# Substitutions in an antibody Fv directed at a YCII-related domain-containing protein

Target, a YCII-related domain-containing protein: MFVLELSYTAPLEAVDALLPDHVAWLDGLYEQGVFLASGRKEPREGGVILAVAGDRARIEEITAGDPFVRAGVCAYRVTEFVATKTAPGLERYRETLG

Starting Fv: VH: QVQLQQSRAELARPGASVKMSCKASGYDLTDYLIQWVKQRPGQALEWIGYILAGKGLIKNNQKFKDKATLTADKSSSTAYMQLSSLTSDDSAVYYCARAYQFGIYWGQGTTLTVSS VL: DIVLTQSPAILSVTPGDSVSLSCRASQSVGNFLHWYQQRSHESPRLLITYANQSLSGIPSRFSGNGSGTDFTLNINSVETEDFGMYFCQQISSDVITFGGGTKLEIK

Predicted complex (target, then binder):
Amino acid sequence: MFVLELSYTAPLEAVDALLPDHVAWLDGLYEQGVFLASGRKEPREGGVILAVAGDRARIEEITAGDPFVRAGVCAYRVTEFVATKTAPGLERYRETLG
Amino acid sequence: QVQLQQSRAELARPGASVKMSCKASGYDLTDYLIQWVKQRPGQALEWIGYILAGKGLIKNNQKFKDKATLTADKSSSTAYMQLSSLTSDDSAVYYCARAYQFGIYWGQGTTLTVSS
Amino acid sequence: DIVLTQSPAILSVTPGDSVSLSCRASQSVGNFLHWYQQRSHESPRLLITYANQSLSGIPSRFSGNGSGTDFTLNINSVETEDFGMYFCQQISSDVITFGGGTKLEIK
């Protein structure tokens, strides 16, 4: 499982111009079952995405396709973790240490 | 690694105009936010503005509003900055820059010398 | 416009020393502050984004901290390749501004 931390690297006016494209990209990855949850940081400095499918190489390729990244208004930090515990109802995402 | 190729050094007379270019091989710069920066010798960087041509977004620093015009050409994948009504204060190195996922690509700089 | 004031203007050190470079904003920029390195005759290089986030390929001896108006770039155990100019940049407002820079030089 991956935490995708997004940081804006341009003024919010430029980020806002690309926001509809970014949301369409998110919707596609949700439909494919790659993303589980995402949200805006508080304060508004970027966002966080939880990815539940793919390996590191695929996730990094996916982030490179983000319209924000393509236009140069954000950067990602990708953290991989093994989700050994989950909330009730999310057991299908639980992972095991090998 | 992506490199931004800027036009050659310019020598101009006061009152003239110059147009500088910024190009990256293998992709369309009009899809990217391209920033322009001025640096006089021994001085700080000054932000001139940015252009996101594919979204019709241009933002200039008010200081450069009547000095610098930012454009881009999709057919050549080239960003441009035109400086008008040149004075000796316009003598500087000018950089274009583009952010990417892991940092910023900077052009090599274009040196402008304005002399009478 | 948001003014970024960097201090000291010049910092003379011996390789192996640890140093801190200051950047102060005239009004809050939140965490929307970046740090650049510029070696002689080179284009600027981005080191730190968002006050404290190191970029891929940047040595771990570089770190940033601060928020609001007061920011610090730390260099632990300066190496000979680290000498040059260091600039802060804010992107909080629609008008991007840079600090005046700190020159890191060999003592």

The site combined helical surfaces around E13–D21 and V69–A71, strands carrying S7–Y8 and C74–R77, and loop residues including T9–P11, E45 and G72. VH lay mainly against the helices, while VL covered S7–P11 and E45. Binder residues are marked VH or VL, and unmarked residues belong to the target. Numbering is sequential along each chain and follows no antibody scheme.

All structures and binding effects described here were predicted by computation, not measured in a laboratory. Each trial modified the parent sequence, meaning the best design up to that point.

## Trial 1: VH Q101V

VH Q101, in CDR-H3, hydrogen-bonded to T63 and rested against V69 and Y76. Compared with the parent sequence, VH Q101V was predicted to reduce affinity and was discarded. The variant could not be placed reliably on the target, so its contacts were unknown. Valine branches close to the backbone and may have restricted the loop unfavorably.

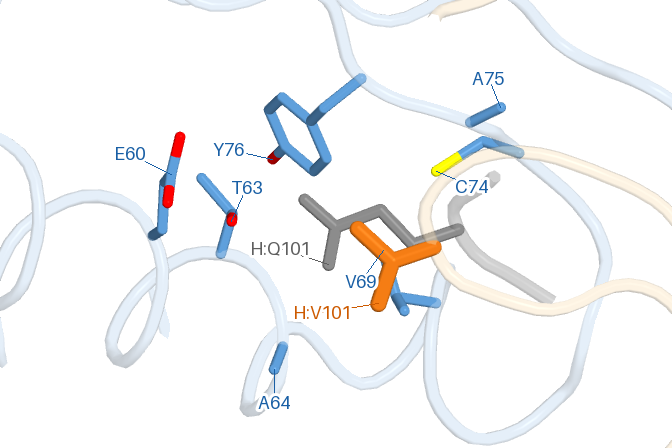
VH Q101V near T63, V69 and Y76, with the old side chain in gray, the new one in orange and target residues in blue. The close-ups each come from a single predicted structure, whose polar contacts are dashed; the text counts only contacts that most of the models share.

## Trial 2: VL D94F

VL D94, in CDR-L3, held its negative charge near that of E13. Phenylalanine here disfavored binding in the model and was not kept. No dependable bound structure emerged. Any relief of repulsion may have been outweighed by placing a large hydrophobic ring beside a charged residue.

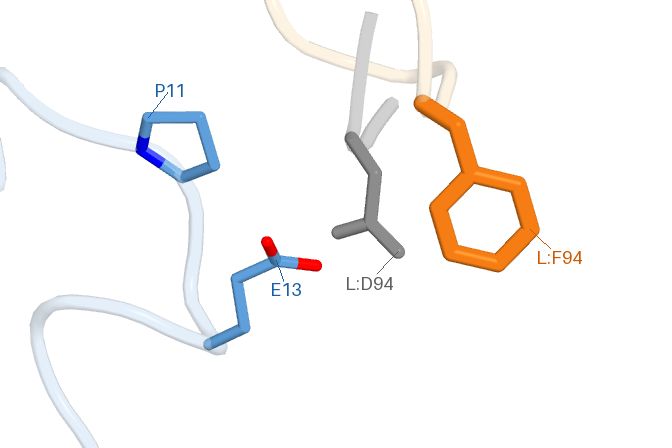
VL D94F with target residues P11 and E13.

## Trial 3: VH L57I and VL F32M/I91M/I96N

VH L57, in CDR-H2, contacted E13 and A14. VL F32, in CDR-L1, met Y8 and E45, while in CDR-L3, VL I91 covered T9 and A10 and VL I96 covered P11. The prediction was that this variant probably bound worse than the parent sequence, and it was dropped. Its placement was uncertain. A polar asparagine may have suited the nonpolar ring of P11 poorly, but the four effects could not be separated.

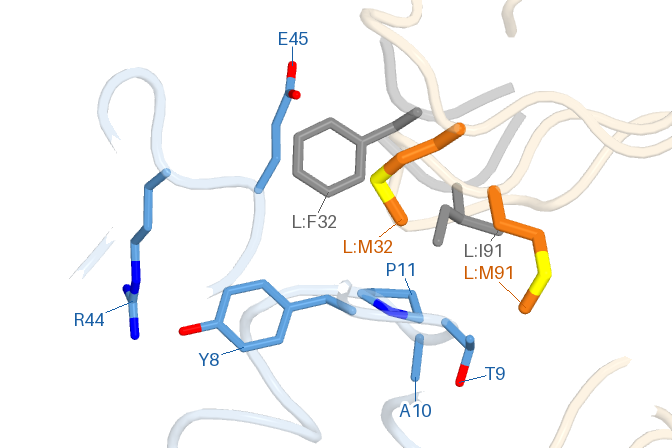
VL F32M/I91M with Y8, T9, A10 and E45.

## Trial 4: VH D31E/K55Q/L57I and VL D94Y

VH D31, in CDR-H1, grazed R70 and A71. VH K55, in CDR-H2, lay against L18 and formed a salt bridge with D21. VH L57 contacted E13 and A14, and VL D94 sat near E13. The binder bearing these substitutions was expected to hold the target less well than the parent sequence and was set aside. No reliable complex was obtained. Removing the charge that paired with D21 was one plausible cost, and another aromatic ring at VL 94 was a second.

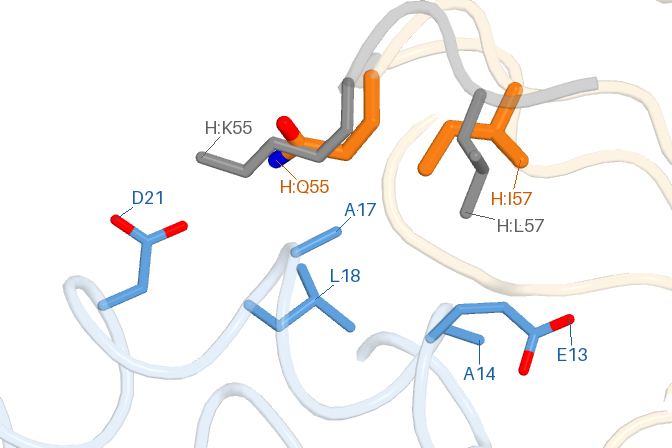
VH K55Q/L57I with E13, A14, L18 and D21.

## Trial 5: VH L52T

VH L52, in CDR-H2, made a hydrophobic contact with L18. The calculation suggested that threonine weakened binding, so leucine stayed. The bound arrangement was unresolved, but a shorter, more polar side chain would probably cover L18 less well.

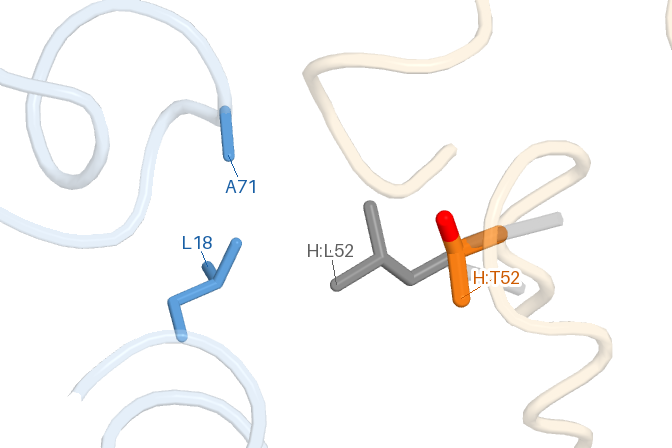
VH L52T, overlaid on the parent's bound position, with L18 and A71.

## Trial 6: VH Q101G

Glycine at VH 101 removed the side chain that had reached T63, V69 and Y76. Predicted binding improved, and the variant became the parent sequence.

VH G101 only brushed T9, C74 and A75, but neighboring VH F102 gained contacts with S7 and A75, and VL Q53 gained a hydrogen bond to R77. Glycine may have given CDR-H3 the room or flexibility to settle against the strands, which valine would not have offered. Losing the glutamine contacts was therefore not enough to explain trial 1.

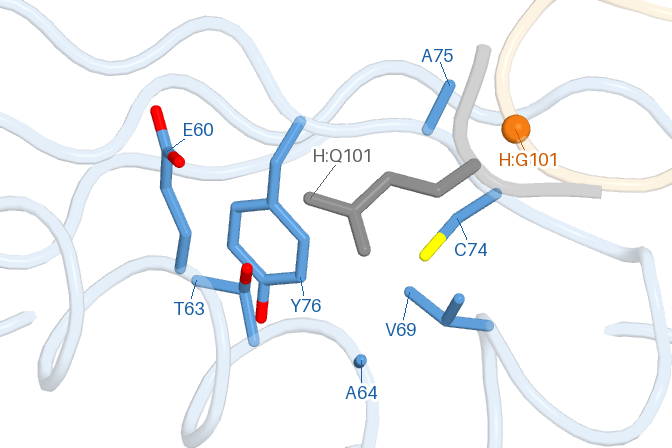
VH Q101G with T63, V69, C74, A75 and Y76.

## Trial 7: VH A99N

VH A99, in CDR-H3, sat against G72. Compared with the parent sequence, VH A99N was predicted to enhance affinity and was carried forward. Asparagine kept that contact and added hydrogen bonds to the backbones of T9 and G72. Its short amide apparently suited a place where two target loops presented polar main-chain groups.

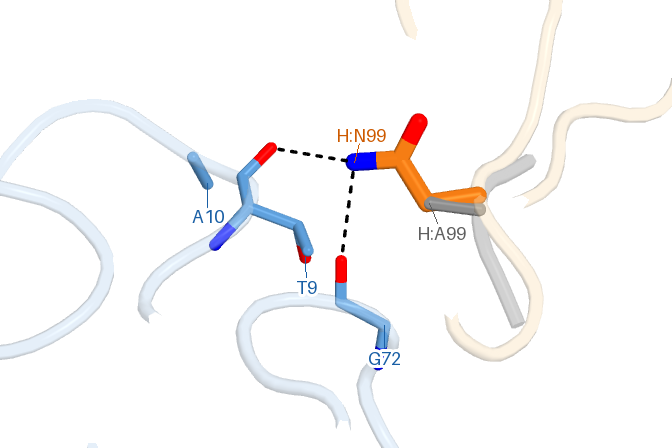
VH A99N with T9, A10 and G72.

## Trial 8: VH Y32E/K55W/L57S

VH Y32, in CDR-H1, leaned on R70 and A71, VH K55 engaged L18 and D21, and VH L57 covered E13 and A14. Applied to the parent sequence, these substitutions strongly disfavored modelled binding and were rejected.

VH E32 scarcely reached A71, VH W55 touched L18 without a salt bridge to D21, and VH S57 made no lasting contact. Packing was also lost between VH L33 and V73, and between R77 and both VH F102 and VL Q53. The large penalty probably reflected several losses together.

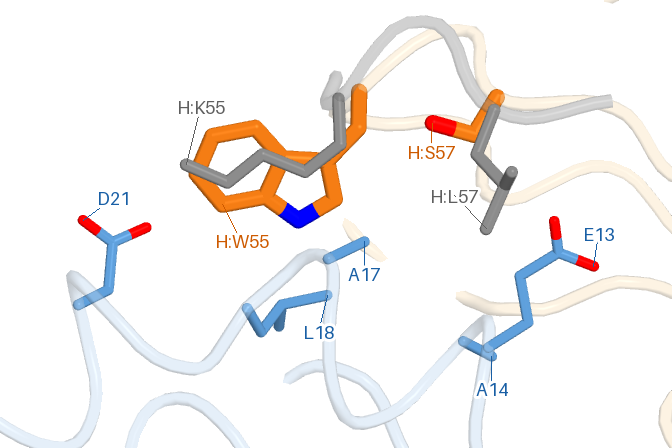
VH K55W/L57S with E13, A14, L18 and D21.

## Trial 9: VH F102L

VH F102, in CDR-H3, now spread across S7, A75, Y76 and R77. By the prediction, the leucine variant probably bound worse than the parent sequence, and it was not retained. Leucine reached only A75, and VL Q53 lost its hydrogen bond and packing with R77. This strand surface seemed to need the breadth of an aromatic ring.

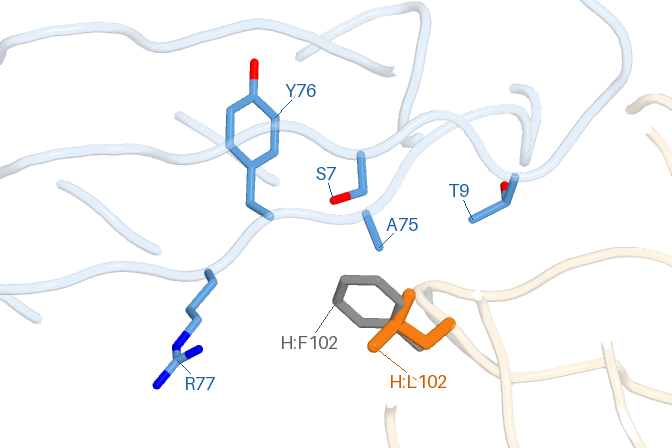
VH F102L with S7, A75, Y76 and R77.

## Trial 10: VH Y32Q and VL F32R/Q53R

VH Y32 contacted R70 and A71, and VL F32 contacted Y8 and E45. VL Q53, in CDR-L2, lay against R77 and hydrogen-bonded to it. The binder bearing all three substitutions was computed to hold the target better and became the parent sequence.

VH Q32 hydrogen-bonded to the R70 backbone, VL R32 lightly touched E45, and VL R53 brought a like charge near R77. Packing disappeared between VH F102 and R77, VL Y50 and S7, and VL I91 and A10. The new hydrogen bond or attraction to E45 may have helped, but these mixed contacts did not readily explain the gain.

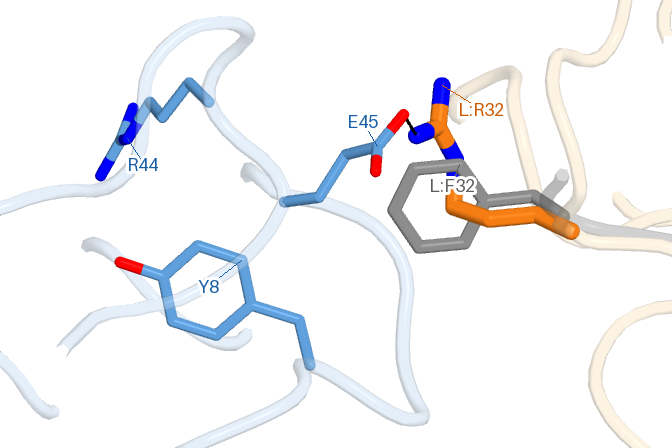
VL F32R with Y8, R44 and E45.

## Trial 11: VH L57P/R98L/F102L and VL Y50D

VH L57 covered E13 and A14, VH R98 in CDR-H3 grazed R70, and VH F102 rested on S7 and A75. VL Y50, in CDR-L2, hydrogen-bonded to the Y8 backbone. The calculation suggested that this combination greatly weakened binding, and it was discarded.

VH P57 and VH L98 had no persistent contacts, VH L102 kept only A75, and VL D50 merely skimmed Y8 and T9. VH N99 lost its bond to T9, and VH Y50 its contact with A14. New packing on E13 and A10, and separation of VL R53 from R77, evidently did not compensate. Trial 9 made VH F102L a likely contributor.

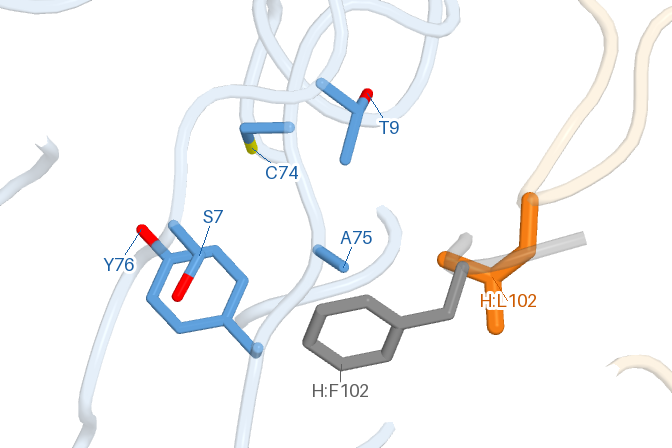
VH F102L with S7, T9, A75 and Y76.

## Trial 12: VH D31E

VH D31 made only glancing contact with R70 and A71. With glutamate there, predicted binding was essentially unchanged, and the parent sequence stood. The longer side chain formed a salt bridge with R70, while VH L33 lost contact with V73. The two changes may have cancelled, or a bridge at the interface edge may have been worth little in competition with water.

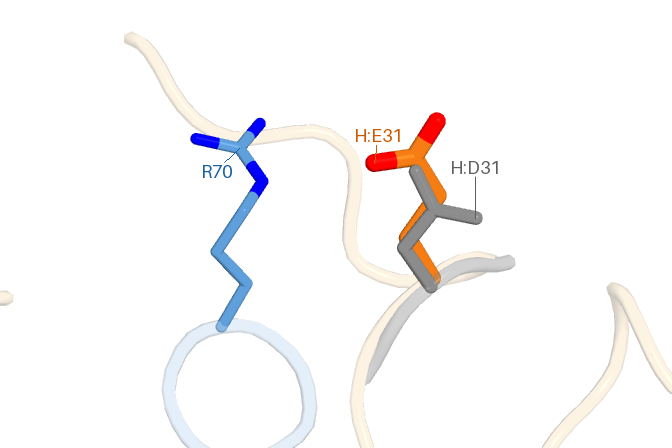
VH D31E with target residue R70.

## Trial 13: VH Y100E

VH Y100, although in CDR-H3, had no stable contact with the target. VH Y100E was predicted to roughly preserve the affinity of the parent sequence and was not adopted. Glutamate likewise found no partner, which probably explained why so large a chemical change mattered so little.

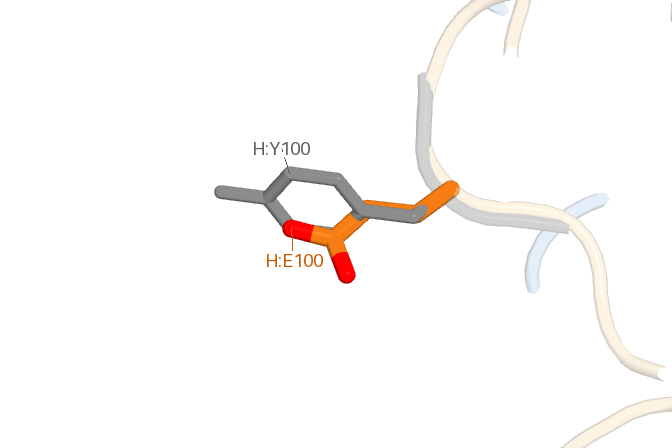
VH Y100E, with no target residue near enough to be drawn.

## Trial 14: VH F102W

VH F102 lay on S7 and A75. Applied to the parent sequence, VH F102W was about neutral for modelled binding and was not carried forward. Tryptophan kept both contacts, consistent with a preference for an aromatic ring. Any benefit of its size may have been offset, since VH Q32 lost its bond to R70 and VH L33 its contact with V73.

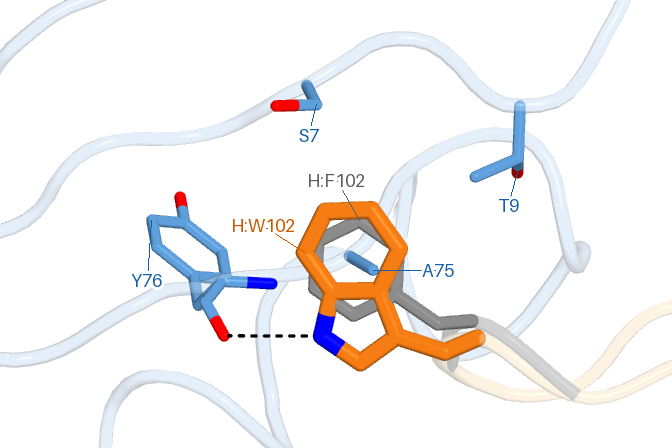
VH F102W with S7, T9, A75 and Y76.

## Trial 15: VH D31E/F102W and VL N31S/L33F

VH D31 brushed R70 and A71, and VH F102 contacted S7 and A75. In CDR-L1, VL N31 grazed E45 and VL L33 had no regular target contact. The prediction was that this variant probably bound better, and it became the parent sequence.

VH W102 covered S7, A75 and Y76 and hydrogen-bonded to the Y76 backbone, as an indole can and a phenyl ring cannot. VL Y50 gained packing on S7 and a bond to the E45 backbone, while VH L33 lost V73. VH E31 and VL S31 kept only marginal contacts, and VL F33 had no steady one. Each VH substitution had been neutral alone, so the gain presumably came from their pairing or involved the VL changes, perhaps through shifted loops.

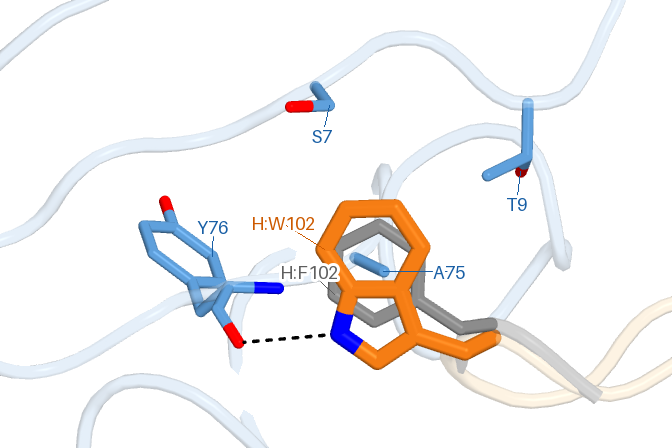
VH F102W in the combined variant, with S7, T9, A75 and Y76.

## Trial 16: VL G30N

VL G30, in CDR-L1, just reached E45. The binder bearing asparagine was expected to hold the target about as well as the parent sequence, which was retained. VL N30 touched P43 and E45 only lightly, probably too little to matter.

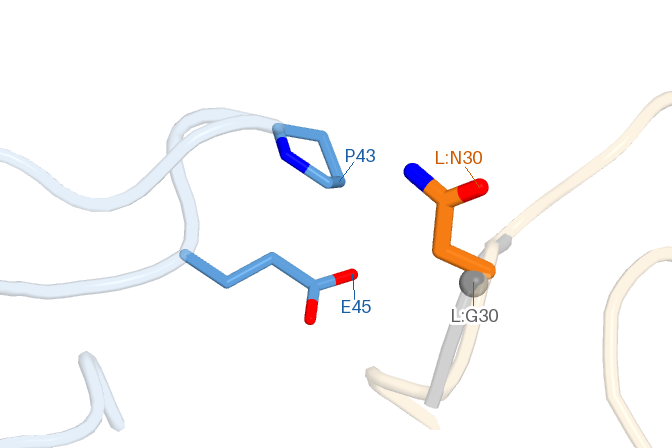
VL G30N with P43 and E45.

## The resulting design

The best design came from trial 15 and carried VH D31E/Y32Q/A99N/Q101G/F102W and VL N31S/F32R/L33F/Q53R. It was predicted to bind far better than the starting Fv, with a confidently modelled interface.

Final Fv: VH: QVQLQQSRAELARPGASVKMSCKASGYDLTEQLIQWVKQRPGQALEWIGYILAGKGLIKNNQKFKDKATLTADKSSSTAYMQLSSLTSDDSAVYYCARNYGWGIYWGQGTTLTVSS VL: DIVLTQSPAILSVTPGDSVSLSCRASQSVGSRFHWYQQRSHESPRLLITYANRSLSGIPSRFSGNGSGTDFTLNINSVETEDFGMYFCQQISSDVITFGGGTKLEIK

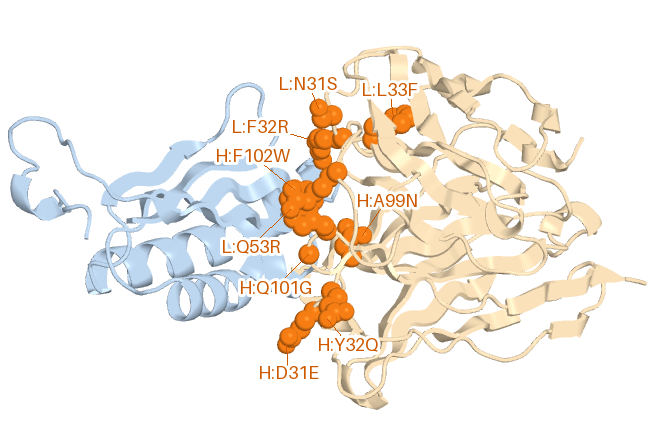
The whole final complex, with the target in pale blue, the binder in pale orange and side chains that differ from the start as orange spheres.

## What the target asked of a binder

The predictions favored a CDR-H3 with asparagine at VH 99 to link the T9 and G72 backbones, glycine at VH 101, and an aromatic residue at VH 102 over S7 and A75. Single substitutions supported each of these preferences.

Along the E13–D21 helix, the favored designs kept hydrophobic side chains at VH L33, VH Y50, VH L52 and VH L57, with VH K55 and VH K59 pairing with D21 and E13, respectively. VL I91 and VL I96 covered T9 and P11. In the final model, VH L33 also bonded through its backbone to that of A71, VL Y50 to the backbones of Y8 and E45, and VL R32 to that of A10. Of these positions, only VH 52 was tested alone.

The predictions argued against valine at VH 101, leucine at VH 102, threonine at VH 52 and phenylalanine at VL 94, and most strongly against combinations that stripped several contacts at once. Single substitutions at the marginal positions VH 31, VH 100 and VL 30 offered little. Overall, they favored nonpolar cover and complementary lysines along the helix, an aromatic ring on the strands, and hydrogen bonds to the target's backbone.